Engineer: The target is the molybdopterin synthase sulfur carrier subunit from Rhabditina: MATPVEIRVRFFGKARELMACEETRATIPNTMSYQELKNLIFHELYIDLESIESACILAVDHTYLSDHSTVSLRPYSEVAIIPPLSGG

The starting minibinder is: DEELRKKILRLVKRVFKEYGVEEDEEVIEYFQELTLIFVRNKGKGREEILDFVEGFSEKYREVMEKLMELV

Co-folded model of the target and the binder:
């Protein structure tokens, strides 16, 4: 059973433009699979980012996540959404 | 952690100058964050990060490789 925690979501590059902000807060379960986290971010919380989902690096507290990872979040954990750099 | 971030920022700017990469603040921020992720992950994800930056520029891959060596 997962407990909700408030986290910080940071947007880089194109994600920052699509969201019109650099950072927001969200309350999500403190434990989930990596795939569940991706679904929450790109298909529930920040659907404006759906178009760049496949290209983004997703990091939790500056840690790279793999497809089979279990994500553990603490109060004020930082989730970074890092899309590819825009080519001019 | 603030000290580590400052060290990485200095390294990014130094390597950018060495490799002739324009010091665009957004690009610097990307490399700073990616380098921090590499350090915090104790080197795991090296090839994934390198492939990520290479998608925009072969020179970016070289820059990232150099940063990984220095940290």
């Amino acid at each position: 059973m997962a407990t909700p925690v408030e986290i910080r979501v940071r947007f880089f590059g194109k994600a920052r433009e699509l969201m019109a902000c650099e950072e927001t807060r969200a309350t999500i379960p403190n434990t989930m699979s990596y795939q569940e986290l991706k679904n929450l971010i790109f298909h529930e919380l920040y659907i404006d980012l759906e178009s760049i989902e496949s290209a983004c690096i997703l990091a939790v507290d500056h840690t790279y996540l793999s497809d089979h990872s279990t994500v553990s979040l603490r109060p004020y954990s930082e989730v970074a959404i890092i899309p590819p750099l825009s080519g001019g | 952690d603030e000290e580590l971030r400052k060290k990485i920022l200095r390294l990014v700017k130094r390597v950018f100058k060495e490799y002739g990469v324009e010091e665009d603040e957004e690009v610097i921020e990307y490399f700073q964050e990616l380098t921090l992720i590499f350090v915090r992950n104790k080197g795991k994800g090296r090839e994934e990060i390198l492939d990520f930056v290479e998608g925009f520029s072969e020179k970016y891959r070289e820059v990232m490789e150099k940063l990984m060596e220095l940290v």

Analyst: All structures and binding outcomes here are computed predictions, not measurements.

Engineer: The first trial is L36Q/F52V. Binder L36 rests against target H62, and binder F52 against target I57, I82, P83 and P84. What happens?

Analyst: It is a predicted loss, and the binder has no reliable placement. Valine may be too small for that nonpolar patch, or glutamine too polar to replace leucine, but the effects can't be separated.

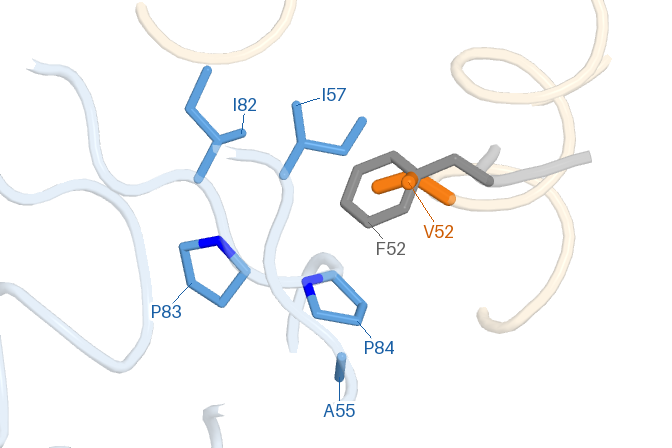
F52V near target I57, I82, P83 and P84, with the old side chain gray, the new one orange and target residues blue. In every panel, a dashed line is a polar contact in that particular model; the text counts only contacts that most of the models share.

Engineer: What about E29D? Binder E29 lies against target F12 and forms a salt bridge with target R16.

Analyst: The modelled interface deteriorates, leaving the binding position uncertain. Aspartate keeps the charge but is a carbon shorter, so reach probably matters.

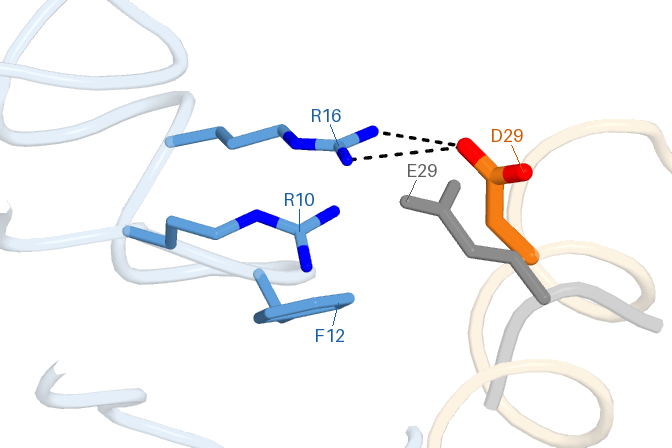
E29D beside target R10, F12 and R16.

Engineer: Next is Y30N/I37D/F56Y. Binder Y30 touches target F12, G13, I82, P83 and L85, and hydrogen bonds to the P83 backbone. Binder I37 meets target A59, H62 and Y64, while binder F56 meets target P84 and L85.

Analyst: The set is predicted to be damaging, and no dependable complex emerges. Each mutation adds polarity to a packing residue, which likely suits this surface poorly, though none can be singled out.

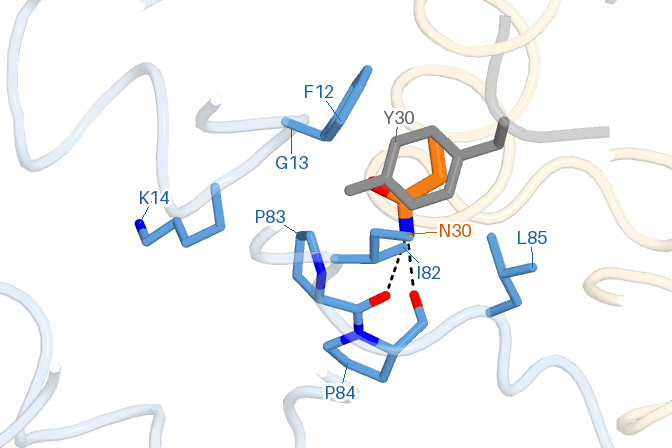
Y30N among target F12, G13, I82, P83 and L85.

Engineer: And R40K/N41S? At the end of the binder's second helix, R40 touches target H62. In the following loop, N41 touches target T63 and Y64.

Analyst: That brings a large predicted gain and becomes the running best. Binder K40 stays against H62, and S41 hydrogen bonds to the Y64 backbone. Elsewhere, binder E29 adds a salt bridge with target R10, while binder V27 leaves target L85. A small hydroxyl side chain may fit well beside that backbone, but the credit belongs to the pair.

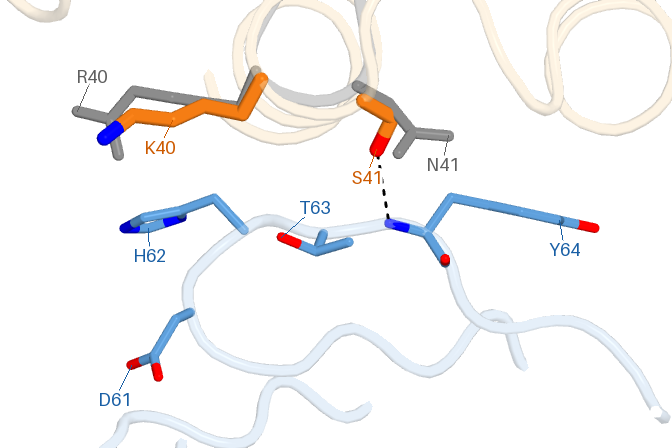
R40K/N41S next to target H62, T63 and Y64.

Engineer: On that design, how does F56L fare? This binder loop residue covers target P84 and L85.

Analyst: The modelled interface deteriorates sharply. Leucine keeps L85 but loses P84, although binder R5 gains a hydrogen bond to target H62 and binder V27 returns to L85. The broad ring may support this arrangement better.

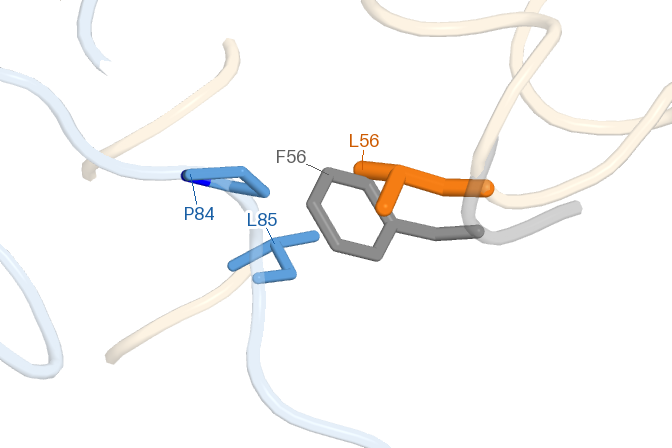
F56L beside target P84 and L85.

Engineer: What if the same phenylalanine, against target P84 and L85, changes through F56I?

Analyst: It is a large predicted loss. Isoleucine touches both, so losing P84 can't be the common explanation. Here binder Y30 comes away from target F12, G13 and P83, despite new contacts elsewhere. In this design, the ring's shape seems to matter beyond its immediate partners.

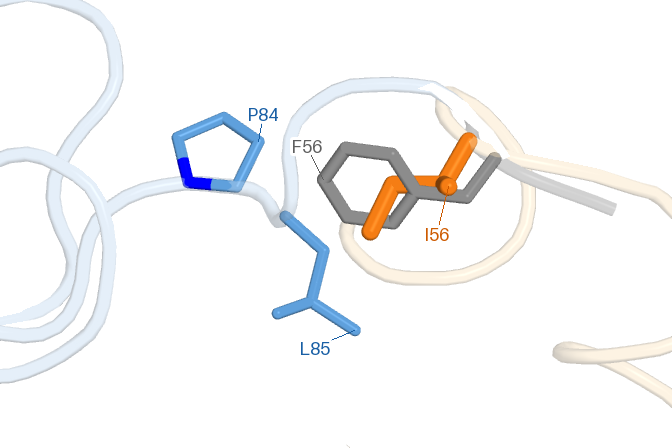
F56I beside target P84 and L85.

Engineer: Take F52L, in the binder's third helix, where the ring contacts target I57, I82, P83 and P84.

Analyst: It is predicted to be tolerated, with about the same result, so the running best stands. Leucine retains I57 and P84, and its backbone hydrogen bonds to that of target L85. Binder L34 picks up I82 and binder E26 pairs with target R16, perhaps offsetting the packing lost by residue 52 and binder Y30.

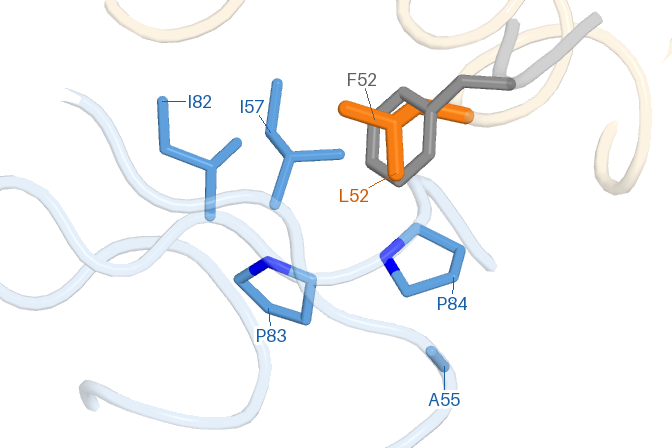
F52L near target I57, I82, P83 and P84.

Engineer: How about R5T? Binder R5, in the first helix, starts out close to target R10, another positive charge.

Analyst: This mutation is predicted to be advantageous and joins the running best. Threonine makes no lasting contact with the target, so the benefit probably comes from removing repulsion.

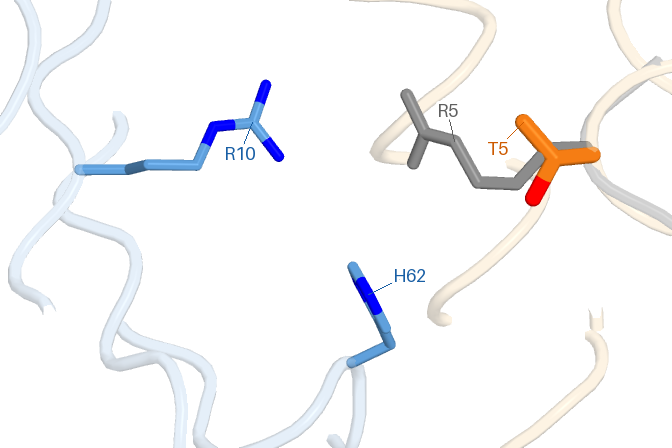
R5T near target R10 and H62.

Engineer: With T5 in place, what does F52L do? The ring still meets target I57, I82, P83 and P84.

Analyst: The modelled interface is about as good as before, and F52 stays. Leucine again holds I57 and P84 and makes the backbone bond to target L85. Binder L34 reaches I82, and binder Y30 trades target G13 and P83 packing for a bond to the L85 backbone. The neighbours appear able to compensate.

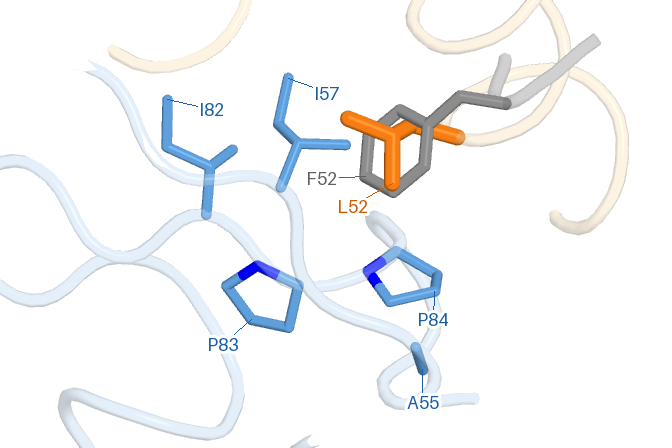
F52L with target I57, I82, P83 and P84.

Engineer: Now E29D/E33D/S41A. Binder E29 pairs with target R10 and R16. Binder E33 pairs with R10, hydrogen bonds to target H62 and sits near the like charge of target E78. Both touch target F12, and binder S41 bonds to the target Y64 backbone.

Analyst: The predicted loss is large, with no trustworthy binding arrangement. Both acids shorten and the serine hydroxyl disappears, so several polar links probably suffer together. Only E29D has been seen alone.

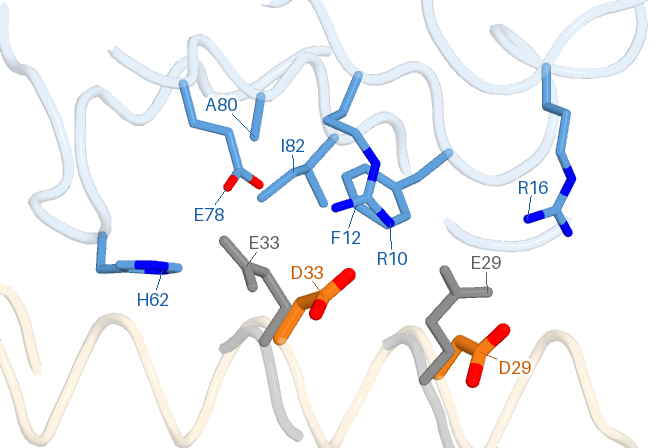
E29D/E33D near target R10, F12, R16 and H62.

Engineer: Consider V27I/G45K/F56L. Binder V27 has no persistent target contact, G45 only grazes target Y64, and F56 lies on target P84 and L85.

Analyst: The modelled interface improves, making this the running best. Binder I27 reaches L85, K45 lies along Y64, and L56 keeps P84. Binder F31 also meets L85 and Y30 bonds to its backbone, while binder E29 gives up target R10 and F12. F56L alone was a large predicted loss earlier, so the added packing may compensate for it, but no mutation's contribution is isolated.

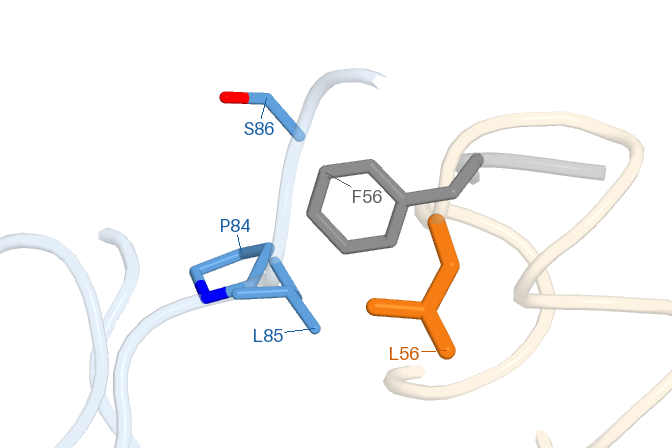
F56L beside target P84, L85 and S86.

Engineer: What follows from E48P? Binder E48, in the third helix, both packs against target Y64 and hydrogen bonds to it.

Analyst: It is predicted to be very damaging. Proline still touches Y64, but the hydrogen bond goes, as does binder K45's contact with that ring. Proline may also strain the helix.

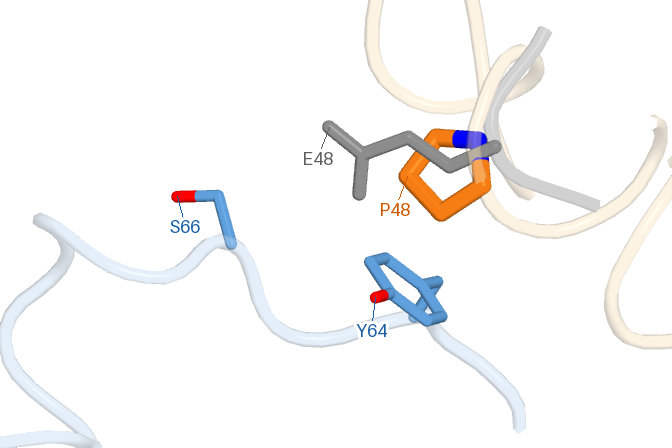
E48P near target Y64 and S66.

Engineer: And T5E/E48V? Binder T5 has no regular partner on the target, while E48 has its packing and hydrogen bond with target Y64.

Analyst: Together they give a large predicted loss. Binder E5 merely brushes target H62, V48 touches Y64 without bonding, and binder Y60 leaves target S86. The missing hydrogen bond is a plausible cause, though T5E could contribute.

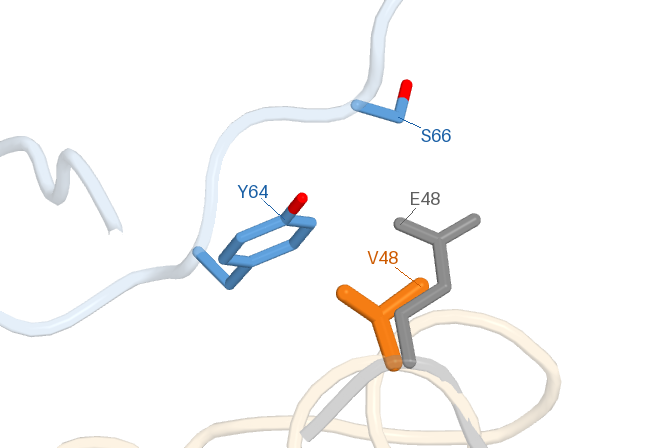
E48V near target Y64 and S66.

Engineer: Next comes I8V/E33V/F52L. Binder I8 makes no sustained target contact. Binder E33 engages target R10, F12 and H62, and binder F52 covers target I57, I82, P83 and P84.

Analyst: The modelled interface deteriorates greatly. Binder V8 stays out of contact, V33 keeps only F12, and L52 holds I57 and P84 with the backbone bond to target L85. Binder E29 regains R10, but E48 loses its bond to target Y64. Removing E33's salt bridge and hydrogen bond may be costly, though the blame can't be divided.

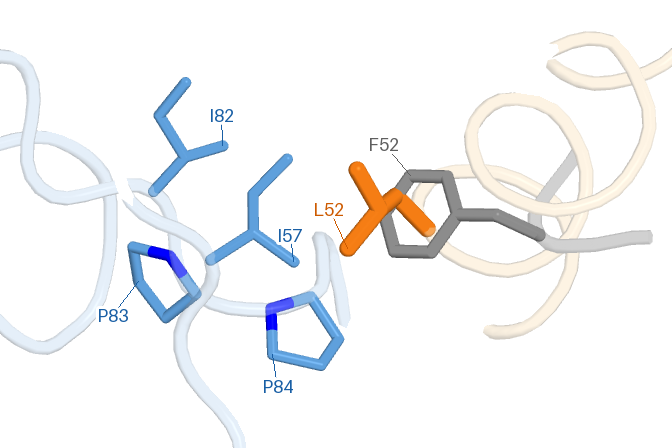
F52L near target I57, I82, P83 and P84, with the old binder laid onto the new pose.

Engineer: What about E48D, where the binder's glutamate packs against and bonds to target Y64?

Analyst: A large predicted loss follows. Aspartate scarcely reaches Y64, and binder I27, I49 and L56 lose target L85, Y64 and P84, respectively. Charge alone seems insufficient without glutamate's length.

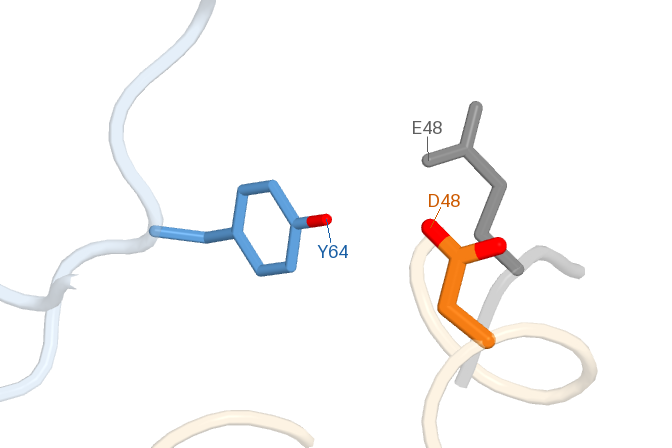
E48D beside target Y64, with the old binder laid onto the new pose.

Engineer: How does E23L/E33V do? Binder E23 sits in a loop with no stable target contact. Binder E33 pairs with target R10, bonds to H62 and touches F12.

Analyst: The pair is predicted to be severely damaging, and the binder's position becomes unreliable. Valine can form neither polar link, which makes E33V the likelier cause, although it never appears alone.

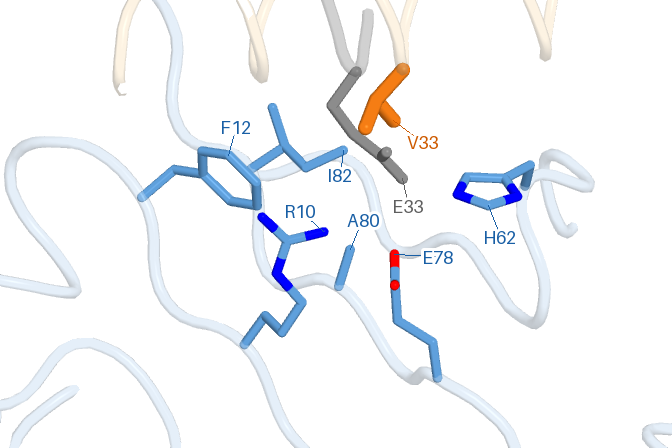
E33V among target R10, F12, H62 and E78.

Engineer: What does F52L do by itself on the present running best? The ring's partners remain target I57, I82, P83 and P84.

Analyst: Here it is a large predicted loss. Leucine retains only I57, and binder I49, L56 and Y60 lose target Y64, P84 and S86, respectively. The earlier designs that tolerated it still had F56. With that ring gone, the binder may depend more on F52.

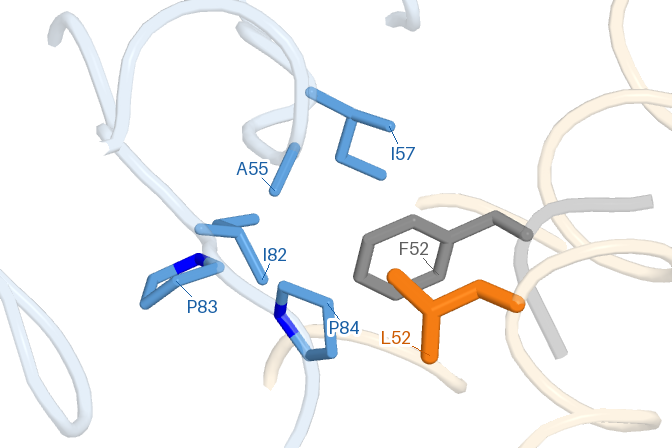
F52L against target I57, I82, P83 and P84.

Engineer: And E48V alone, replacing the binder glutamate that touches and bonds to target Y64?

Analyst: The modelled interface deteriorates markedly, so this mutation needs no help from T5E to do harm. Valine keeps the packing, but binder I49 leaves Y64, and binder S57 and Y60 lose target G87 and S86. Proline, aspartate and valine all lack the Y64 hydrogen bond, suggesting that it steadies the wider interface.

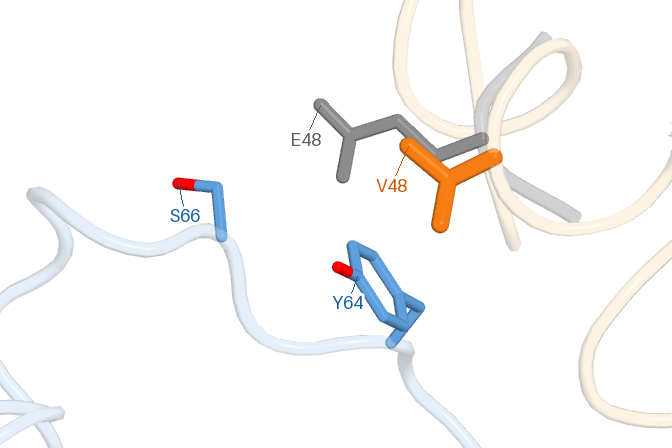
E48V alongside target Y64 and S66.

Engineer: Then T5E/E23L/F52L. Neither binder T5 nor E23 holds a target contact, and F52 rests on target I57, I82, P83 and P84.

Analyst: It is a predicted loss. Binder E5 hydrogen bonds to target H62, L23 stays clear, and L52 keeps I57 and P84 with the backbone bond to target L85. However, binder I27 leaves L85, and E48's bond and I49's packing with target Y64 vanish. The loss is milder than with F52L alone, possibly thanks to those new bonds.

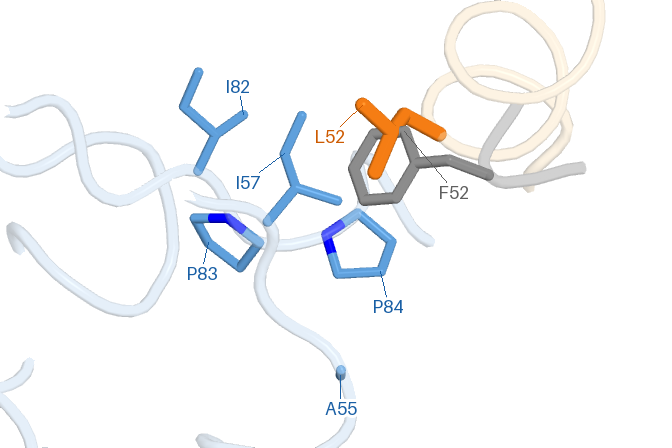
F52L close to target I57, I82, P83 and P84.

Engineer: Which design is best overall?

Analyst: The one carrying R5T/V27I/R40K/N41S/G45K/F56L, a large predicted gain over the start with a confidently modelled interface. Its sequence is: DEELTKKILRLVKRVFKEYGVEEDEEIIEYFQELTLIFVKSKGKKREEILDFVEGLSEKYREVMEKLMELV

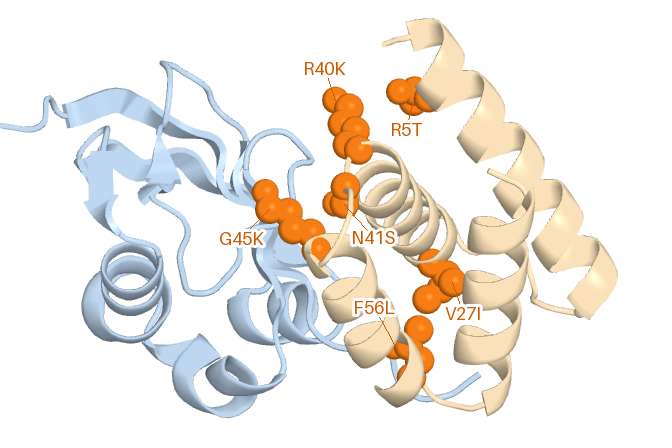
The final complex, with the target pale blue, the binder pale orange and side chains that differ from the start as orange spheres.

Engineer: What does this target want from a binder?

Analyst: The predictions favor broad nonpolar packing over target I57 and I82 through L85. Binder Y30 and F52 supply aromatic rings, supported by I27, F31 and L56, while Y60 extends along the target's tail. Leucine at 52 is tolerated only in designs retaining F56, and leucine at 56 appears in a gain only alongside I27 and K45.

They also favor glutamates at binder 29, 33 and 48, long enough to reach target R16, R10 with H62, and Y64, respectively. Around H62 and Y64, binder L36, I37, K40, K45 and I49 provide packing, and serine is preferred at 41 when paired with K40.

The changes to avoid, by these predictions, are shortening or removing those glutamates, making the packing residues small and polar, losing both rings at 52 and 56, and placing a positive charge at binder 5, close to target R10.